# Designing a minibinder for a shikimate dehydrogenase domain protein

The surface covered here combines an exposed strand edge, flanked by hydrophobic side chains, with a neighbouring patch of aromatic and charged residues. It belongs to a shikimate dehydrogenase substrate binding N-terminal domain-containing protein from Mesorhizobium sp. L-8-10. All structures and binding effects below are computed, not measured.

The target sequence: MINMRGTGKADVFVMLAHPVGHAKSPGIFNEIFEQKGLDSLMVPLSCRPEDFEAFWAGITAAENIRGVIISVPYKTAVYHKCAAAHDRAARVQSANSVRRQADGTWYADNFDGVGFIDGLKAGGHQVSGRRILQVGGGGAGASLAYCLAEEGAVEIRLADVDRGRAENLAALVAPRTVGFRSATPTLRGWTWR

The starting binder, 63 residues long: MSKKEKLLELAKKLKKESKDKGYIHIFIGGEDGDNFARFYDKDIEKDLSDYYDERFFERYLDF

Predicted starting complex, target first:
């Protein structure tokens, strides 16, 4: 008997980034699909930023594309293409994972932050009740800060070389905890917020 | 110096200045943050990127 993969009935998944050549996810997902006996394929696609709007229209029109995994620089742009989102994606307005809903629209999620929390927990480390100093407020940093608050950190101080980025992130996630602060270097030293 | 290098220098400075103040320190690298994440608690250091990679595929498949 032939056990075929990648048939015309396969679910198709896309890994979207620019550049995409170093991405390991497609190979790993395709191996997992084979191990689980799933007729599914993940395809890495590199899209130039100027082509993104046409590219996404094509992705949406392709009925058998069931999901997209997103990296730099498309996490925000793809988030804004989704009709619905999990709170962790909506709070930071950024998606690394989307799935097609029954009505054909996209649903966004962001696993960047929870993935790091899972790793902390697997290593025997706890965030709840702890004070956090986080340096880095970019895309994955924003997701992490939100998830640290959800895990019950009692204080999160955010620092970045871009002061505006740290302050914007603190404002975005502040309703979840007391004690969110931003910190940036100054000419006279480090200032806590 | 690059944005990544500036962020690393900030992380070193803040870790030193907050030593013994009861903080867990997390450095998540670069402006886009995807290449590097480190965790420090007391004398324990972990690379969070390894933990992230192990769980991401399970979460997406269950999504």
């Amino acid at each position: 008997m032939i056990n075929m993969r990648g048939t015309g009935k396969a679910d198709v998944f896309v890994m979207l980034a620019h550049p995409v050549g170093h991405a390991k996810s497609p190979g790993i997902f395709n191996e997992i699909f084979e191990q689980k006996g799933l007729d599914s394929l993940m395809v890495p696609l590199s899209c130039r930023p100027e082509d993104f709007e046409a590219f996404w229209a094509g992705i949406t029109a392709a009925e058998n594309i069931r999901g997209v995994i997103i990296s730099v620089p498309y996490k925000t742009a793809v988030y804004h293409k989704c009709a619905a989102a999990h709170d962790r994606a909506a709070r930071v307005q950024s998606a690394n994972s989307v799935r097609r809903q029954a009505d054909g629209t996209w649903y966004a999620d962001n696993f960047d932050g929870v993935g790091f929390i899972d790793g902390l927990k697997a290593g025997g480390h706890q965030v709840s009740g702890r004070r956090i100093l986080q340096v880095g407020g970019g895309g994955a940093g924003a997701s992490l800060a939100y998830c640290l608050a959800e895990e019950g950190a009692v204080e999160i101080r955010l620092a970045d070389v871009d002061r505006g980025r740290a302050e914007n992130l603190a404002a975005l996630v502040a309703p979840r905890t007391v004690g969110f602060r931003s910190a940036t270097p100054t000419l006279r030293g480090w200032t806590w917020r | 110096m690059s944005k990544k290098e500036k962020l690393l220098e900030l992380a070193k400075k803040l870790k030193k200045e907050s030593k013994d103040k009861g903080y867990i320190h997390i450095f998540i690298g670069g402006e886009d943050g995807d290449n590097f994440a480190r965790f420090y608690d007391k004398d324990i250091e972990k690379d969070l990127s390894d933990y992230y990679d192990e769980r991401f595929f399970e979460r997406y498949l269950d999504f």

The binder's first strand pairs with the target's backbone at R131, L133 and V135, while its two helices rest on either side. Substitutions always refer to the binder, and each variant is built on and compared with the current lead, initially the starting design.

## The first helix and the sheet

Should A11M+L14I be considered a predicted gain-of-binding variant? No, it is about neutral. Both positions keep their hydrophobic partners, target V135 for position 11 and target L133 and W190 for position 14, and the isoleucine also reaches V135. This surface seems to tolerate modest reshaping.

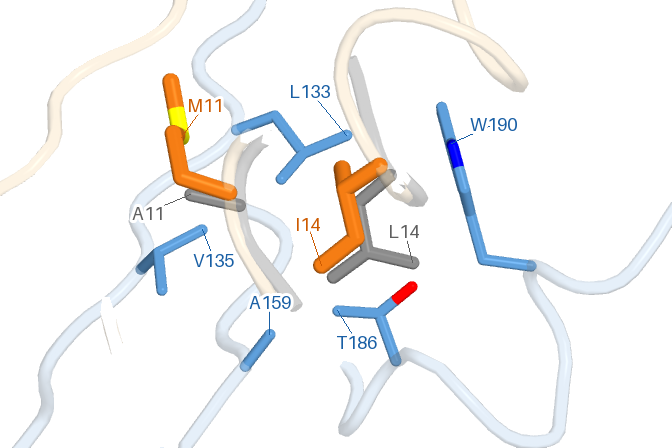
A11M and L14I near target L133, V135 and W190, with old side chains gray, new ones orange and target residues blue. In every panel, a dashed line is a polar contact in that particular model; only those that persist from model to model count as bonds in the text.

Is K6E+R38E worth pursuing for binding? Not for predicted binding, which hardly changes. Position 6 only grazes target V161 and position 38 has no lasting target contact, probably explaining why both charges can be reversed.

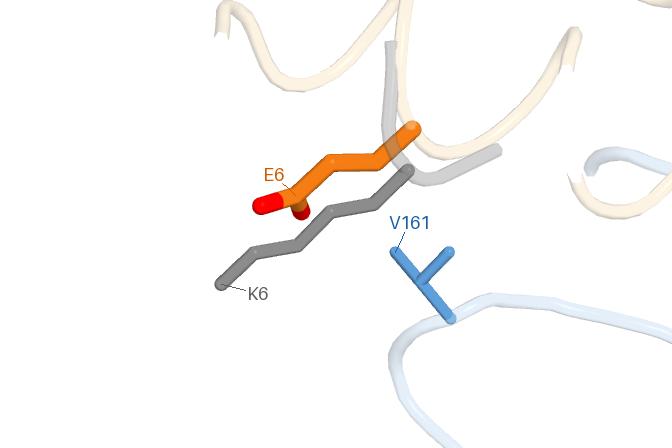
K6E beside target V161.

## The second helix and the tail

In what direction, if any, would D34E+F56E move predicted binding? Upward, and this becomes the current lead. Binder F56 lay against target F29, I69 and F111. The glutamate keeps F111 and hydrogen-bonds to target N96, though it approaches the like-charged D112. Binder E34 meets target H22. The new hydrogen bond may help, but either substitution could be responsible.

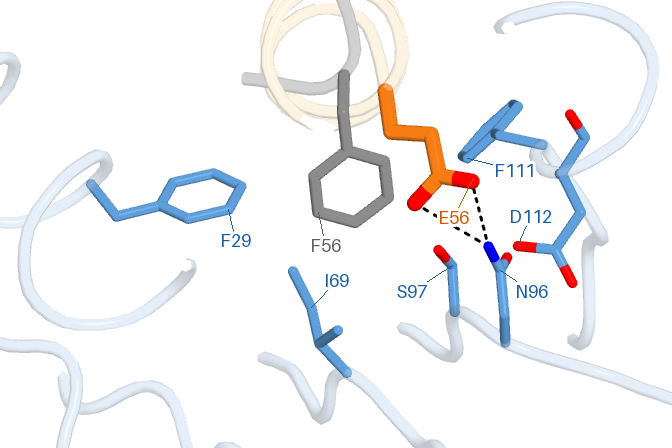
F56E among target F29, I69, N96, F111 and D112.

If the binder carried L10Y+F63A, would its modelled binding get stronger? No, it would weaken sharply. Binder Y10 gains target W192 but loses V135. At the tail, alanine gives up the phenylalanine's contacts with target V98, Y107, D109 and F111 and only brushes R99. Both losses of hydrophobic contact could contribute.

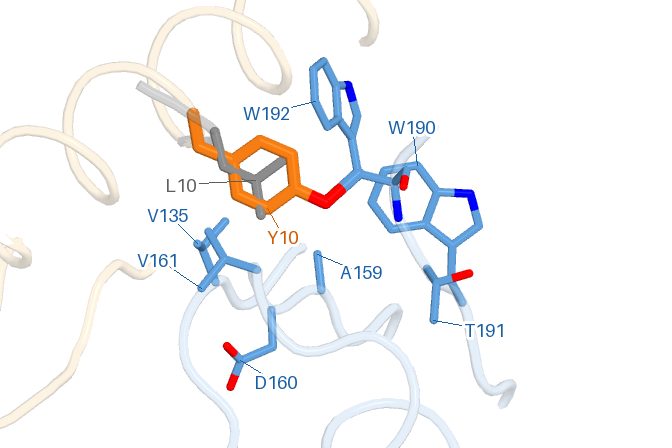
L10Y near target V135, V161 and W192.

If E58M+Y60F were made, would predicted binding suffer? No, it would improve, and this variant takes over as the current lead. Binder E58 had no consistent partner, whereas methionine lies against target F29, I32, F33 and K36, a largely hydrophobic patch suited to its flexible, nonpolar chain.

The pose also shifts. Lacking the hydroxyl, position 60 loses its hydrogen bonds to the target's V68 and V98 backbone. Its ring now meets target S97, V98, R99, Y107, D109 and F111, roughly where binder F63 used to sit. The gain may belong to this whole rearrangement.

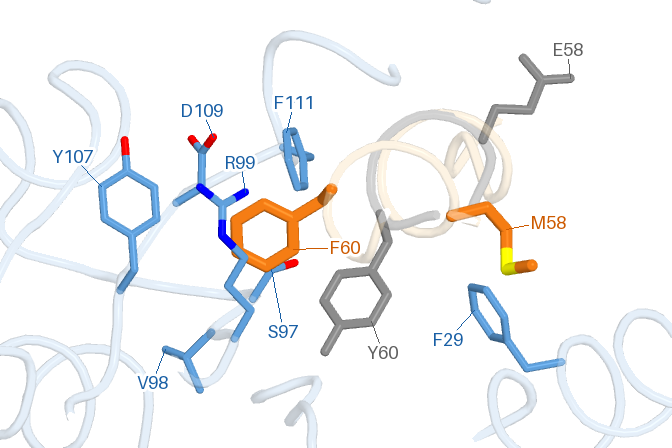
E58M and Y60F with target F29, R99, Y107 and F111.

Should E54D+E56Q count as a gain in computed binding? No, it loses binding. Binder E54 reached target I28, F29 and I32, which the shorter aspartate fails to do. Binder Q56 hydrogen-bonds to target N96 but loses V114, so that bond is evidently no guarantee of improvement.

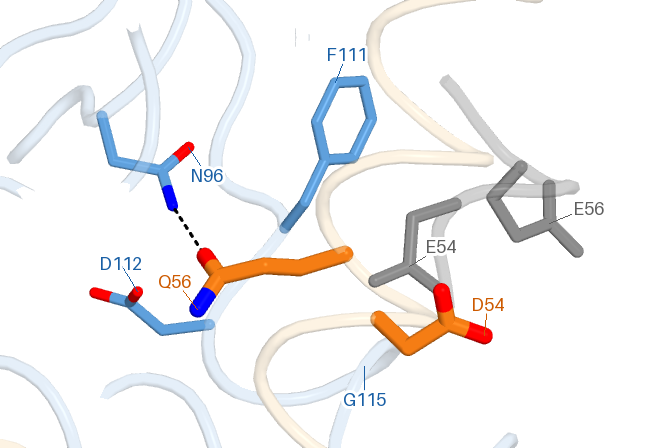
E54D and E56Q near target N96, F111 and D112, with the old binder laid onto the new pose.

## The strand edge and its surroundings

Is Y23E+F39Y worth pursuing? No, it is predicted to bind worse. Binder Y23 hydrogen-bonded to target R131, E155 and R157 and touched W192. Glutamate forms a salt bridge with R157, but loses the other bonds and the W192 contact and sits near the negative E155. Binder Y39 keeps target L120 and H125, making position 23 the likelier cause.

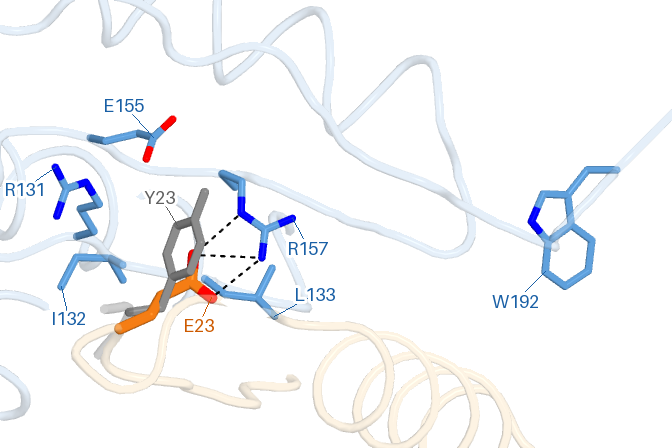
Y23E among target R131, E155, R157 and W192.

Which way, if any, would L48I+F57S move modelled binding? Downward. Binder F57 nestled among target F29, M42, V68, I69 and S97, and the small, polar serine retains only F29. Binder I48 loses target G119, and the pose shifts. Vacating the hydrophobic pocket is a plausible cause.

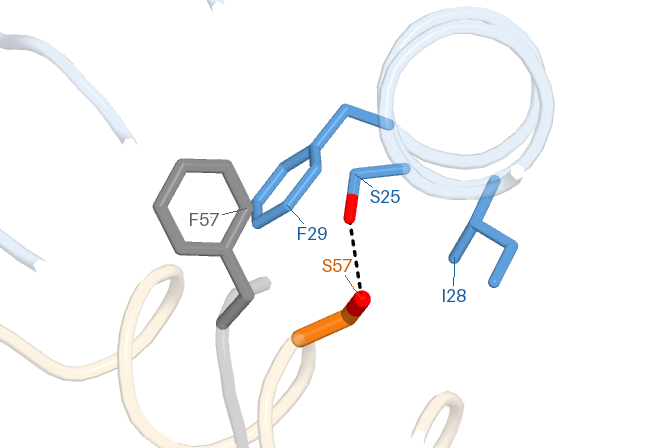
F57S near target S25, I28 and F29, with the old binder laid onto the new pose.

With I26A+F39Y, would predicted binding get stronger? No, it would stay about the same. Binder A26 loses target I132, L144 and L148 but keeps its backbone bonds to L133 and V135, while binder Y39 adds target F116. Backbone pairing may matter more here than side-chain size, or the tyrosine may compensate. This tolerance also supports suspecting Y23E earlier.

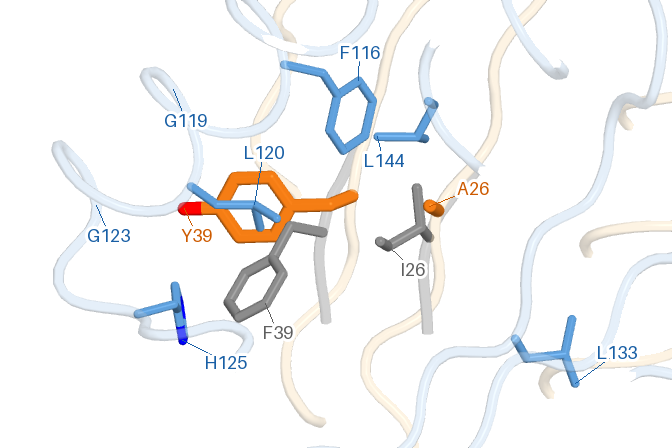
I26A and F39Y near target F116, L120, H125 and L144.

## The flanking helices and connecting loops

Would computed binding suffer under L10F+Y52M? Yes, severely. Binder M52 picks up target S25 and I28, where the tyrosine only grazed N96. Binder F10 loses target V135, just as Y10 did, and binder L7 again loses target D160. The repetition suggests that rings fit poorly at position 10, although neither was tried alone.

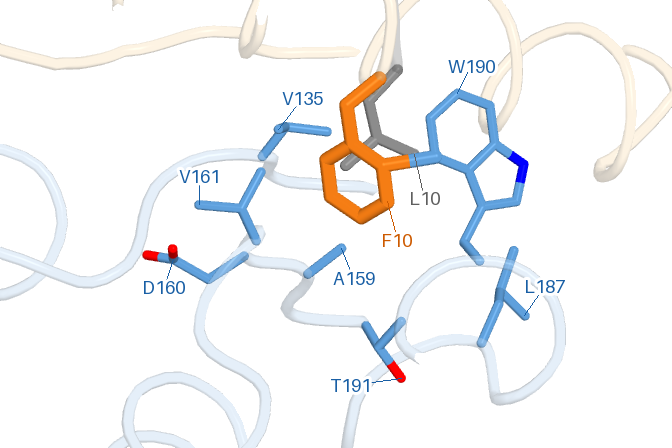
L10F near target V135, A159, D160 and V161.

Should G33A+D53N be considered a predicted gain? No, it loses a great deal of binding. Binder N53 removes a like-charge pairing with target D118 and touches F111, while position 33 trades a glancing contact with target S71 for one with V72. Binder I44 and K46 lose target H125, but the contacts do not readily explain so large a drop.

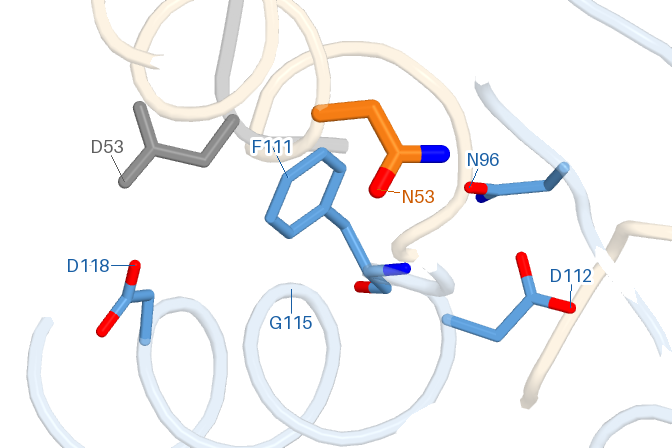
D53N near target F111, D112 and D118.

Is I24W+F60I worth pursuing for binding? No, it is expected to bind far worse. Binder W24 keeps the strand pairing and adds target H125, Q126 and V127, though binder D41 loses its salt bridge with target R130. Binder I60 abandons the whole site around target R99, Y107 and F111 and touches only I69. That site may need an aromatic ring, and the bulky tryptophan may also disturb its neighbours.

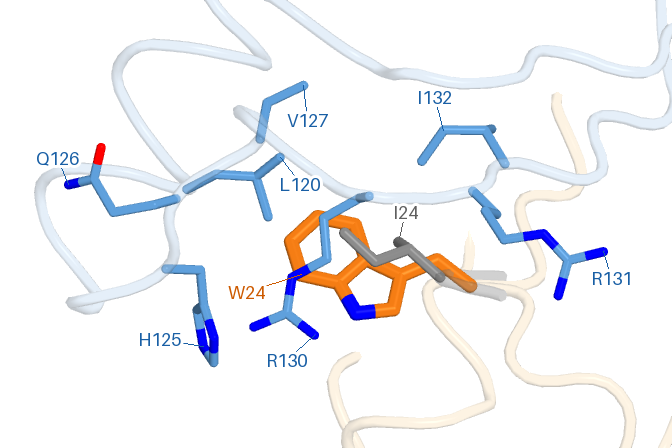
I24W among target H125, Q126, V127, R130 and I132.

Where would F39I+F63N take predicted binding? Downward. Binder I39 still meets target L120 and H125. In the current lead, binder F63 rests against target F13, F33, L38 and R66, and asparagine leaves them all, merely brushing R99. As with F63A, removing the terminal ring probably costs a hydrophobic anchor.

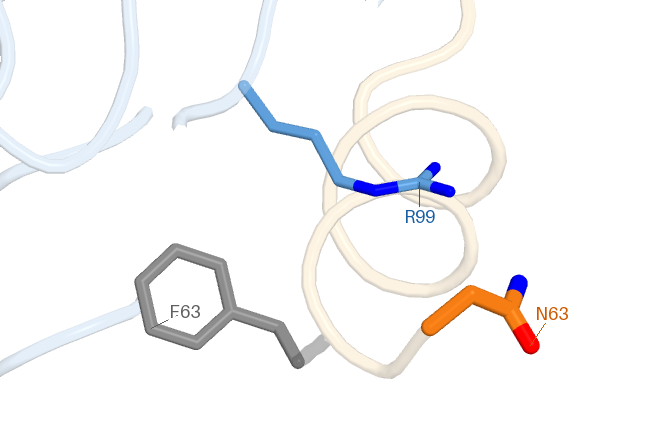
F63N near target R99, with the old binder laid onto the new pose.

If the binder carried F39M+D53E, would modelled binding strengthen? No, it would weaken greatly. Binder M39 loses target L120, and binder E53 moves against target F111, near the negative D112. As with D53N, binder I44 and K46 lose target H125. Aspartate may help shape this loop, though the partner substitutions leave that uncertain.

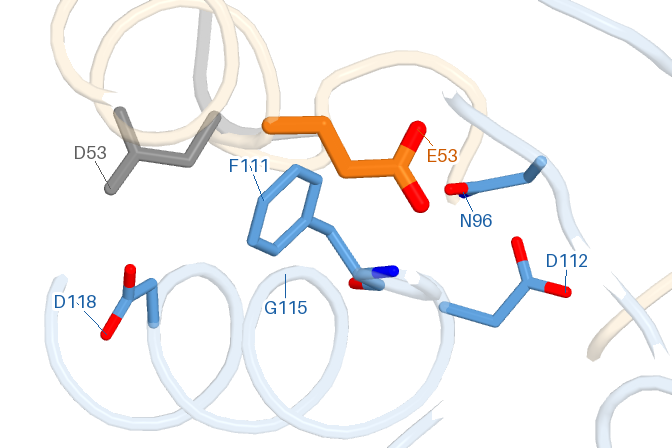
D53E near target F111, D112 and D118.

If G33A+E56D were made, would predicted binding suffer? Yes, it would. The shorter D56 loses target V114 while staying near the like-charged D118, and binder A33 again grazes target V72. Both variants with G33A fare worse, so glycine's backbone freedom may matter, as may glutamate's reach.

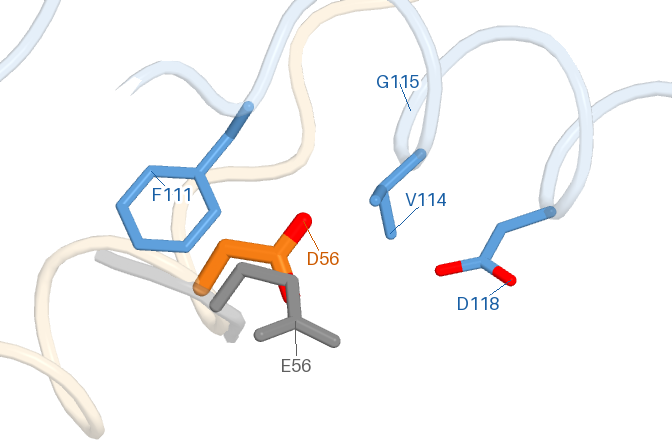
E56D near target F111, V114 and D118.

## What this target wants from a binder

The best design overall carries D34E+F56E+E58M+Y60F and is predicted to bind better than the start, with a confidently modelled interface.

Its sequence: MSKKEKLLELAKKLKKESKDKGYIHIFIGGEDGENFARFYDKDIEKDLSDYYDEREFMRFLDF

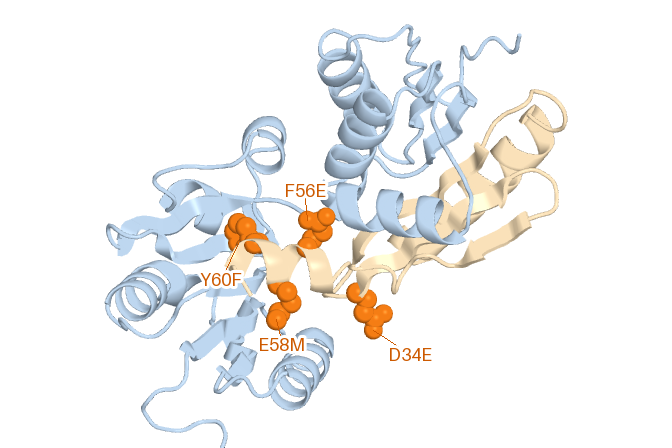
The final complex, with the target pale blue, the binder pale orange and the changed side chains as orange spheres.

Since substitutions came in pairs, single-position preferences remain inferences. The predictions favor a binder strand whose positions 24, 26 and 28 pair with the target's R131 to V135 edge. Beside it, they favor leucine at binder position 10 against target V135, tyrosine at 23 for hydrogen bonding, and phenylalanine or tyrosine at 39 over target L120 and H125.

On the other patch, they favor phenylalanines at binder positions 57, 60 and 63, methionine at 58 against target F29, I32 and F33, and glutamates at 54 and 56, long enough to reach nonpolar neighbours.

They argue against rings at binder position 10, tryptophan at 24, removing the aromatic anchors, or replacing binder G33 and D53, even where a change appears to relieve charge repulsion. Binder positions 6, 11, 14, 26 and 38 look more forgiving.